The starting design is an antibody Fv that sits across a helix and a strand of a thioredoxin-like fold domain-containing protein from a Heimdallarchaeota archaeon. Structure prediction supplies every pose and verdict here, and none has been measured.

Target sequence: MKKPKVEVFSPVGVCGCSFATWIDNVWDILMKYKDYLEIESLTSDSSRAHKLGVGGQTVVINGESIPVFLLEQTLLKLLGKTLPIGDVL

Starting design: VH: EVQLVESGGGLVQPGGSLRLSCEASEITLSNYLMNWVRQAPGKGLEWVSIIWAGGLINYADSVKGRFTISRDNSKNTMYLQMNSLRAEDTAVYYCARLEQYSYIKFWGQGTLVTVSS VL: QSVLTQPPSVSAAPGQKVTISCSGSSSIIGKRKISWYQQLPGTAPKLLIYDNSKRPSGIPDRFSGSKSGTSATLGITGLQTGDEADYYCGTIVYSQSRTVFGGGTKLTVL

This is the structural model for those sequences.
């Protein structure tokens, strides 16, 4: 069974922005399910970001951008049959 | 099993330079978060620098502008270039591979850097 | 500013139980995966506990980890003289792309 691929794109060298909450929320969600995911962290100026047409702070799952407020819901849908009973709750 | 082996430590005068190397066996470095962690004599662990698989790099404030982390994937080796060394940089330097974006499983044996006149 | 706070030392007799605390904010301890490392005298650190409570292969079950609220705890039962070491908690601060460690706790087995 293939793990869903999650790509996290982060701006280079910027930490004094209001986006710190976004990054922390994304990783806190991903770490709940990390054993079931293939996670890759990339910079928003990477060739991969350019190829996907994404920038800034972006999460991509299986090639599609996912807003953070839908991230956990999207992961639960993708992983529903894979997760052991009780781990989600 | 997996080994990380640091080298390049030694005695150097203040203001001098050293380059540390970390060679890996039985594992690859290219797709992992790699750290340098140091420990001054009798002190705790202090994170120094990280290089993420995707190219994100960060440094502790105490070493920014003086230290440069890099990786040569063809040699399965990570480096720490240390310039403008100070007495407070005296420490054992460990390389460490961070797993699953959450914890360090593999530590090297450390290499001693002594900065003294 | 220390993100993770540990007591500087703890002690107990052989065969007894000891706990070592690691305190921080709810945004760090409450949300992050916490790891624990053992450093025997003159050696490199070694992973004891990852993901708050999981043991890597080869770590005996007398070592345990837990987390509640703003505190993570390493528990050691059946203390042996060979457990005398420094113990560190650690985690990741993702917004700063860095690893952080607690200040360390020296365990003395008396």
């Amino acid at each position: 069974m293939k793990k869903p691929k999650v790509e996290v794109f982060s701006p280079v060298g910027v930490c004094g922005c209001s986006f710190a909450t976004w990054i922390d929320n994304v990783w806190d969600i991903l770490m709940k399910y990390k054993d079931y995911l293939e996670i890759e962290s990339l910079t928003s100026d990477s060739s991969r970001a350019h190829k996907l047409g994404v920038g800034g702070q972006t999460v991509v799952i299986n090639g599609e951008s996912i807003p953070v407020f839908l991230l956990e819901q999207t992961l639960l849908k993708l992983l529903g049959k894979t997760l052991p009973i009780g781990d989600v709750l | 099993e997996v080994q990380l082996v640091e080298s390049g430590g030694g005695l150097v005068q203040p203001g001098g330079s050293l380059r540390l190397s970390c060679e890996a066996s039985e594992i690859t470095l290219s797709n992992y978060l790699m750290n340098w962690v140091r420990q001054a004599p009798g002190k705790g662990l202090e994170w120094v620098s990280i290089i993420w698989a995707g190219g994100l790099i960060n440094y502790a404030d105490s070493v920014k502008g003086r230290f440069t982390i890099s990786r040569d994937n063809s040699k399965n080796t990570m480096y720490l270039q240390m310039n403008s060394l100070r007495a407070e940089d005296t420490a054992v330097y460990y390389c460490a591979r961070l797993e699953q974006y959450s914890y360090i499983k593999f530590w090297g044996q450390g290499t001693l850097v002594t900065v003294s006149s | 500013q220390s993100v993770l706070t540990q007591p500087p030392s703890v002690s107990a007799a052989p065969g007894q139980k000891v706990t070592i605390s690691c305190s921080g904010s709810s945004s760090i301890i409450g949300k992050r995966k916490i790891s624990w490392y053992q450093q025997l005298p003159g050696t490199a650190p070694k992973l004891l506990i990852y993901d708050n409570s999981k043991r890597p292969s080869g770590i005996p079950d007398r070592f345990s980890g837990s987390k509640s609220g703003t505190s993570a705890t390493l528990g050691i039962t059946g203390l042996q003289t060979g457990d005398e070491a420094d113990y560190y908690c650690g985690t990741i601060v993702y917004s700063q792309s860095r690893t952080v460690f607690g200040g360390g706790t020296k365990l003395t087995v008396l």

H: and L: mark the heavy and light chains, each numbered sequentially, and unprefixed residues belong to the target. The heavy chain covers the strand, with H:Trp52 and H:Tyr101 packing against Ser41 and the helix residue Trp27. The light chain follows the helix and forms salt bridges to Asp24, Asp28, Lys34 and Asp35. Each candidate is built on the baseline, the best design so far, and compared with it.

## Candidate 1

With H:G54S, H:Q100Y and L:K33F, the design is predicted to bind worse. In the baseline, H:Gly54 makes a backbone hydrogen bond with Ser41, H:Gln100 hydrogen-bonds to Lys34 and Asp35, and L:Lys33 rests on Met31. The candidate has no reliable pose, so its new contacts are unknown. Tyrosine may be a poor substitute for an amide that can both donate and accept hydrogen bonds.

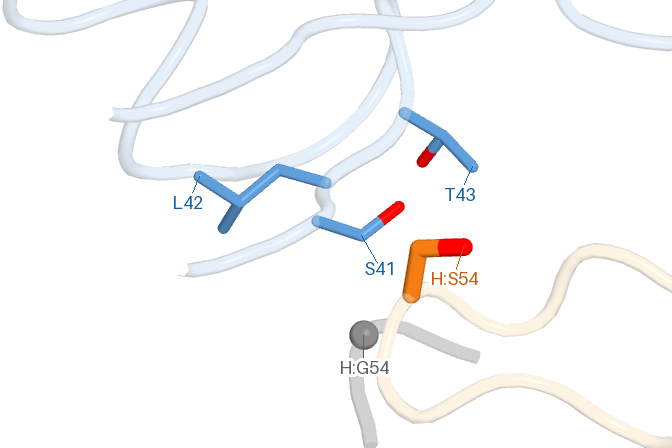
H:G54S beside Ser41, Leu42 and Thr43, with the old side chain gray, the new one orange and target residues blue. Here and below, any dashes link polar atoms that lie close in one sampled model; only those that persist from model to model count as bonds in the text.

## Candidate 2

H:G54D and H:Y101F are predicted to weaken binding greatly, and leave the pose uncertain. H:Tyr101 packs against Trp27, Met31, Ile39 and Ser41 and hydrogen-bonds to the backbone of the last two. Phenylalanine keeps the ring but lacks the hydroxyl for such bonds. Aspartate also brings a charge where glycine approaches the strand, so either change could be responsible.

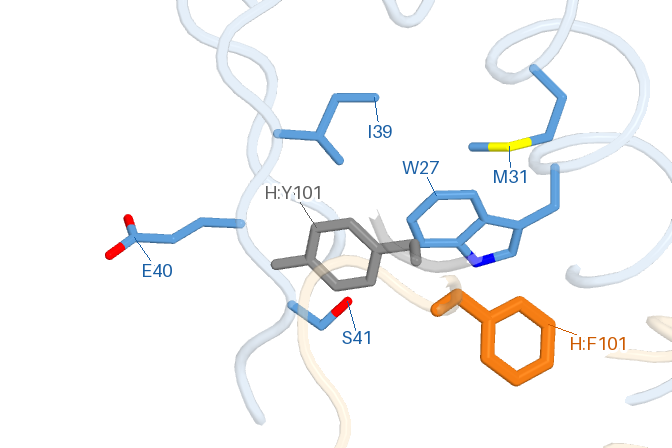
H:Y101F with Trp27, Met31, Ile39, Glu40 and Ser41.

## Candidate 3

Combining H:Y101F, L:K31R and L:Y94F ranks far lower. No dependable pose emerges. The light-chain changes are conservative, keeping a positive charge beside Asp28 and a ring for Trp27. The missing H:Tyr101 hydroxyl is therefore a reasonable suspect, though it is not tested alone.

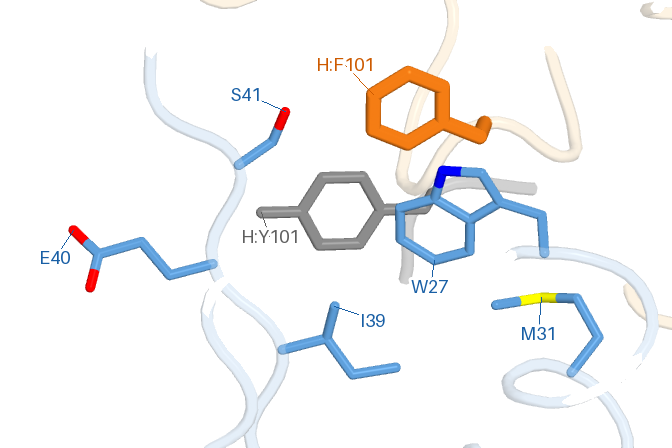
H:Y101F near Trp27, Met31 and the Ile39 to Ser41 stretch.

## Candidate 4

Under H:L56F, L:Y94H and L:S95N, the modelled interface deteriorates sharply. The original residues pack on Ser10 and Thr43, on Trp27, and on Ala20, respectively. Histidine offers Trp27 a smaller, more polar ring, and asparagine puts an amide by the nonpolar Ala20. Both could loosen the packing, but the pose is too uncertain to tell.

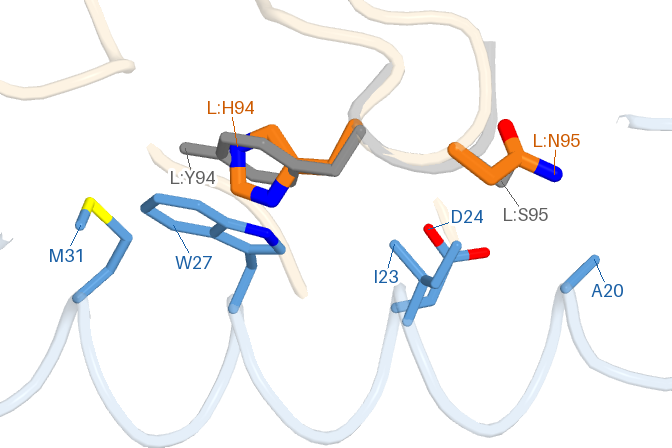
L:Y94H and L:S95N overlaid on the baseline pose, near Ala20, Asp24 and Trp27.

## Candidate 5

The pair H:Y101F and L:S95R underperforms badly in silico, with no trustworthy placement. L:Ser95 hydrogen-bonds to Asp24 through its backbone, so that contact has no need of a positive side chain, and arginine may suit neighbouring Ala20 poorly. Removal of the H:Tyr101 hydroxyl again accompanies a large drop.

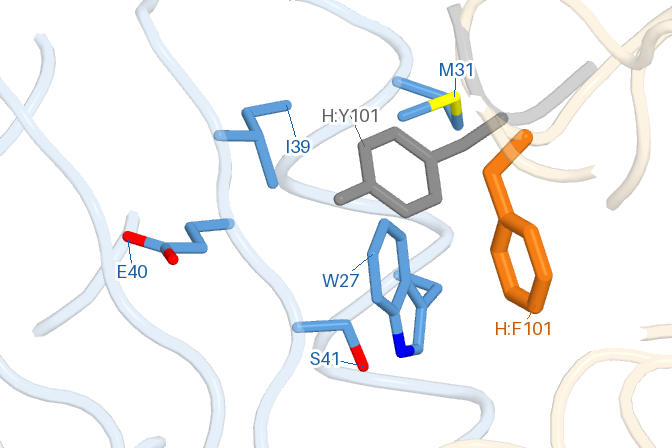
H:Y101F overlaid on the baseline pose, with Trp27, Met31, Ile39 and Ser41.

## Candidate 6

A design carrying L:K31G and L:R32G is predicted to bind much worse. L:Lys31 lies against Asp28, while L:Arg32 forms salt bridges with both Asp24 and Asp28. Two glycines remove the positive charges facing this acidic patch and may make the loop floppier, which would explain why no clear pose is found.

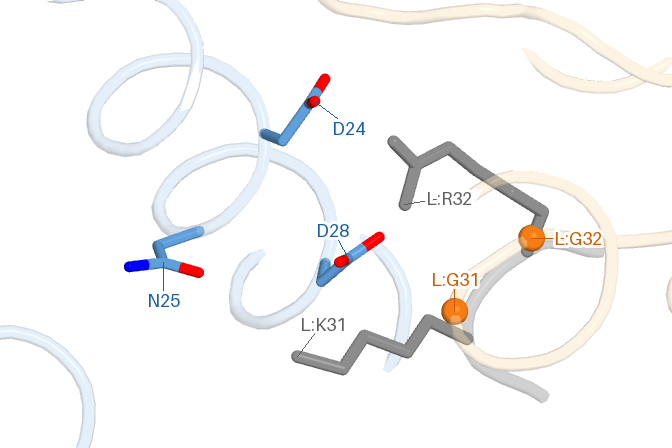
L:K31G and L:R32G overlaid on the baseline pose, opposite Asp24, Asn25 and Asp28.

## Candidate 7

H:G54A with L:S95I ranks much lower, and its placement is unresolved. Both original residues hydrogen-bond through their backbones, to Ser41 and Asp24 respectively. An added methyl at the first site or a branched side chain at the second could disturb that close approach.

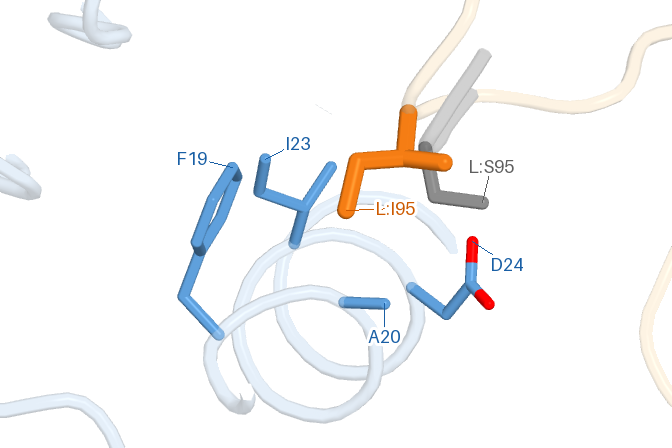
L:S95I overlaid on the baseline pose, by Phe19, Ala20, Ile23 and Asp24.

## Candidate 8

Introducing H:G54P and L:R32N is predicted to weaken binding. Proline restricts the backbone and has no amide hydrogen, which may disrupt the pairing with Ser41. Neutral asparagine cannot reproduce the salt bridges to Asp24 and Asp28. Without a credible pose, both explanations remain inferences.

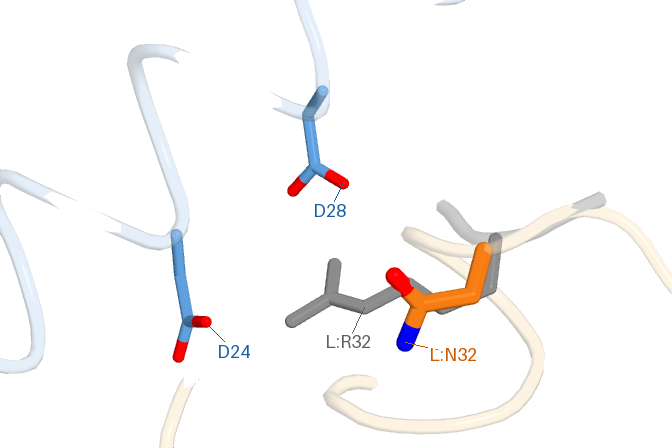
L:R32N overlaid on the baseline pose, facing Asp24 and Asp28.

## Candidate 9

The modelled interface deteriorates greatly with H:Q100N, H:S102G and L:R32H. The pose is again uncertain. Asparagine may fall short of Lys34 and Asp35, glycine lacks serine's hydroxyl for Lys34, and mostly neutral histidine is a weak partner for Asp24 and Asp28. Both charged patches on the helix are affected at once.

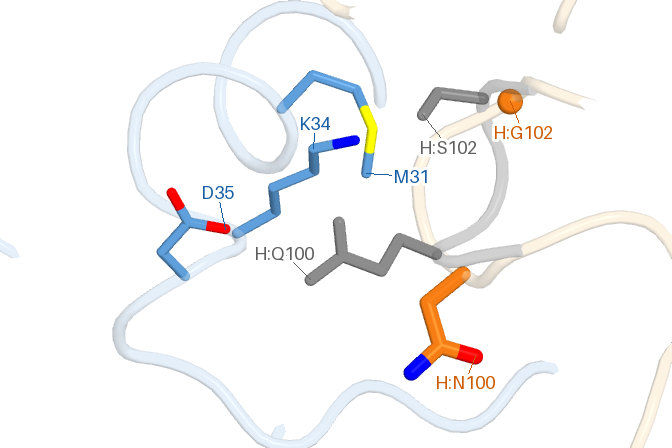
H:Q100N and H:S102G overlaid on the baseline pose, near Met31, Lys34 and Asp35.

## Candidate 10

With L:R32K, L:K33L and L:S95Y, the design is predicted to bind far better, and all three mutations enter the baseline. L:Lys32 preserves both salt bridges to Asp24 and Asp28. L:Leu33 keeps the Met31 contact and adds packing on Lys34, removing a positive charge from that lysine's neighbourhood. L:Tyr95 retains the Ala20 contact and the backbone bond to Asp24, and now packs on Asp24 too.

Nearby, L:Tyr94 gains a backbone bond to Asp24 and packing on Met31, while H:Gln100 loses its bond to Lys34 and L:Lys31 leaves Asp28. Broader packing with the salt bridges intact plausibly explains the gain, but the credit belongs to the set.

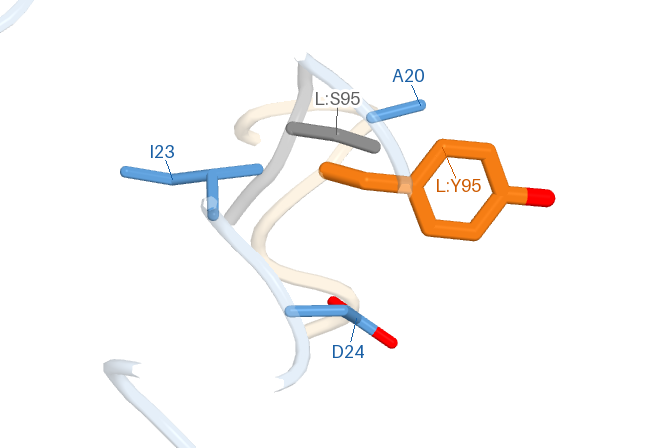
L:S95Y beside Ala20, Ile23 and Asp24.

## Candidate 11

H:L56T, L:I34V and L:Q96R leave predicted binding essentially unchanged, so none is kept. H:Leu56 now only grazes Pro11 and Thr43, and threonine grazes just Thr43. Neither light-chain position has a steady target contact before or after. H:Gln100 regains its bond to Lys34, while packing is lost between H:Tyr101 and Ser41 and between L:Tyr95 and Asp24.

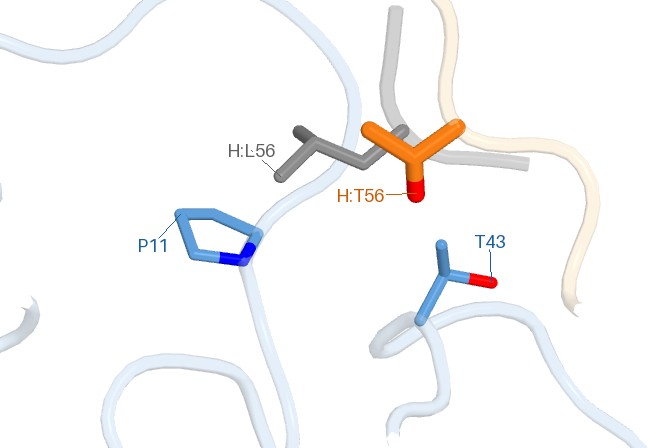
H:L56T with Pro11 and Thr43.

## Candidate 12

Together, L:K32G and L:Y95N rank far lower and yield no convincing pose. Glycine removes the charge that bridges Asp24 and Asp28, and asparagine removes the ring lying on Ala20 and Asp24. The light chain probably loses much of its hold on this part of the helix.

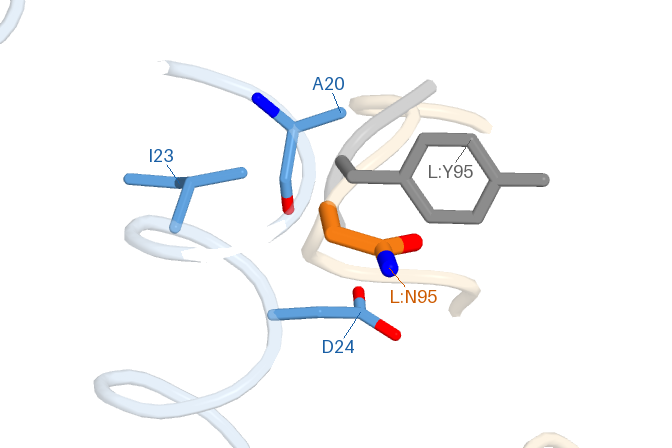
L:Y95N overlaid on the baseline pose, by Ala20, Ile23 and Asp24.

## Candidate 13

H:S102D plus L:Y95P is predicted to weaken binding severely. Aspartate might seem a good replacement for the serine that hydrogen-bonds to Lys34, but L:Asp51 already pairs with that lysine and Asp35 is close, so negative charges could crowd. Proline removes the tyrosine ring and may break the backbone bond to Asp24. The unreliable pose cannot separate these effects.

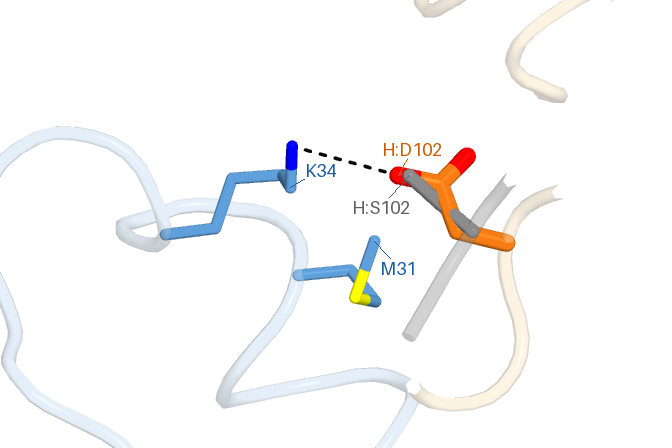
H:S102D near Met31 and Lys34.

## Candidate 14

The design with H:G54Y and H:Y101W strongly underperforms in silico. H:Tyr54 packs on Leu42, where glycine only brushes the strand. H:Trp101 keeps Trp27 and Ser41 but loses Met31, Ile39 and the hydrogen bond to the Ser41 backbone. H:Trp52 also leaves Trp27, and L:Tyr94 leaves Met31. The larger rings appear to disturb the fit between helix and strand.

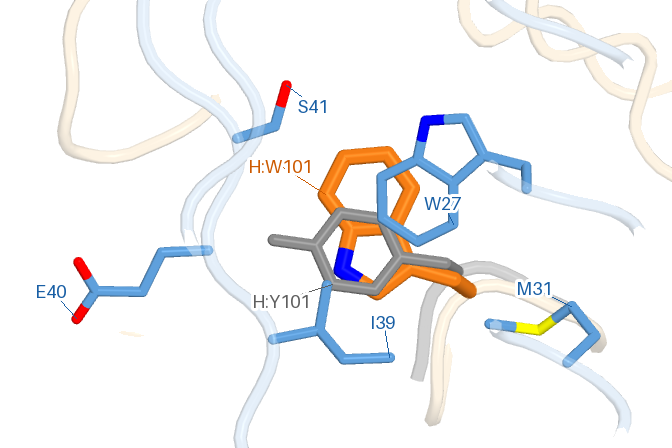
H:Y101W among Trp27, Met31, Ile39, Glu40 and Ser41.

## Candidate 15

With H:L56T and L:S97P, the modelled interface improves, and both are carried forward. H:Thr56 touches Thr43 only lightly, as leucine does, and neither serine nor proline at L:97 makes a steady target contact. Elsewhere, H:Ala53 packs on Ser41, H:Gln100 bonds to Lys34 and L:Tyr95 reaches Ile23, while the H:Trp52 contact with Ser41 and the L:Tyr94 contact with Met31 disappear. Proline may stiffen the loop carrying L:Tyr95. H:L56T also appears in the neutral candidate 11, but with other partners, so its share is unclear.

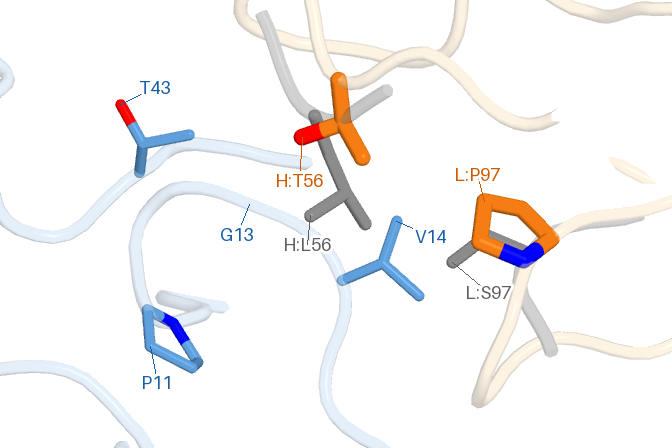
H:L56T and L:S97P with Pro11, Gly13, Val14 and Thr43.

## Candidate 16

A variant bearing H:Q100G and L:V93N is predicted to bind far worse, with no well-defined pose. Glycine removes the glutamine side chain that both packs on Lys34 and hydrogen-bonds to it. L:Val93 merely skims Asp24, so any cost of asparagine there may come through loop shape.

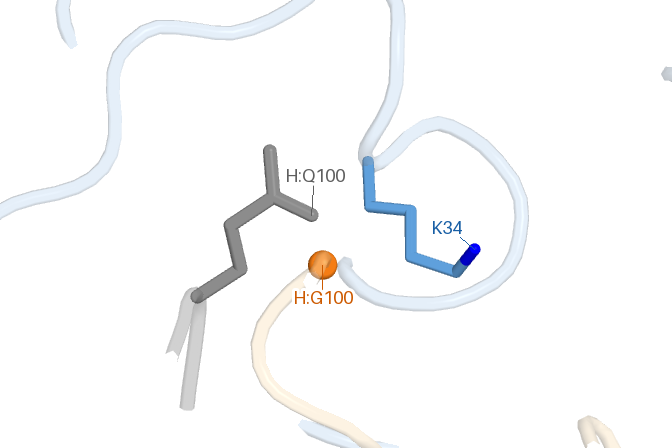
H:Q100G beside Lys34.

## Candidate 17

H:L33E with L:Q96R outperforms the baseline in silico, and both are retained. Neither new side chain contacts the target steadily, and the slight touch of L:Gln96 on Val14 is gone. H:Trp52 replaces H:Ala53 against Ser41, H:Gly54 gains a backbone bond with Thr43, and H:Gln100 bonds to Asp35. H:Tyr101 loses its Met31 packing and its bond to the Ile39 backbone. The effect seems indirect, and these contacts do not explain how the mutations produce it.

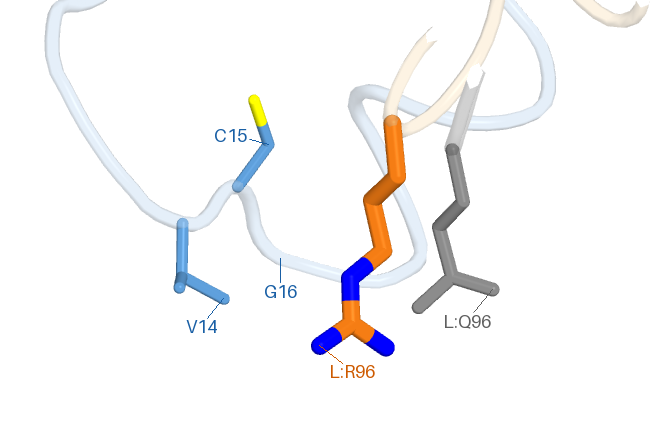
L:Q96R near Val14, Cys15 and Gly16.

## What the target favors

Candidate 17 is the best design overall. It ranks far higher than the start and has a confidently predicted interface.

Final design: VH: EVQLVESGGGLVQPGGSLRLSCEASEITLSNYEMNWVRQAPGKGLEWVSIIWAGGTINYADSVKGRFTISRDNSKNTMYLQMNSLRAEDTAVYYCARLEQYSYIKFWGQGTLVTVSS VL: QSVLTQPPSVSAAPGQKVTISCSGSSSIIGKKLISWYQQLPGTAPKLLIYDNSKRPSGIPDRFSGSKSGTSATLGITGLQTGDEADYYCGTIVYYRPRTVFGGGTKLTVL

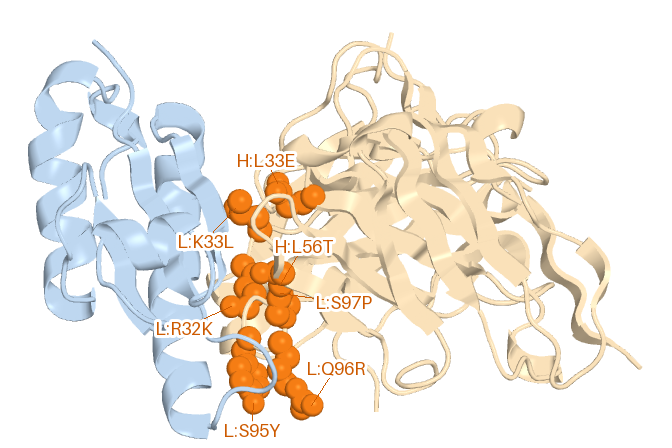
The whole final complex, with the target pale blue, the binder pale orange and side chains that differ from the start as orange spheres.

Along the helix, the predictions favor a positive side chain at L:32, lysine or arginine, to bridge Asp24 and Asp28. They favor leucine at L:33 against Met31 and Lys34, and tyrosine at L:94 against Trp27. Tyrosine is also preferred at L:95, where it finally covers Cys15, Phe19, Ala20 and Ile23 and hydrogen-bonds to the Cys15 backbone. Lys34 and Asp35 are met by the polar H:Gln100 and H:Ser102 and the oppositely charged L:Asp51 and L:Lys54, although L:Asp51 remains close to the like charge of Asp35.

At the strand, the predictions favor tyrosine at H:101, with a ring for Trp27 and Ile39 and a hydroxyl for the Ser41 backbone. H:Trp52 packs on Ser41, and the small H:Gly54 pairs with the Thr43 backbone.

Since mutations always come in groups, the cautions are provisional. The models disfavor designs that neutralize L:32, add a side chain at H:54, replace H:Gln100 or H:Ser102, swap H:Tyr101 for another aromatic, or put asparagine, arginine, isoleucine or proline at L:95. They favor preserving these anchors while varying peripheral positions that may adjust how the loops sit.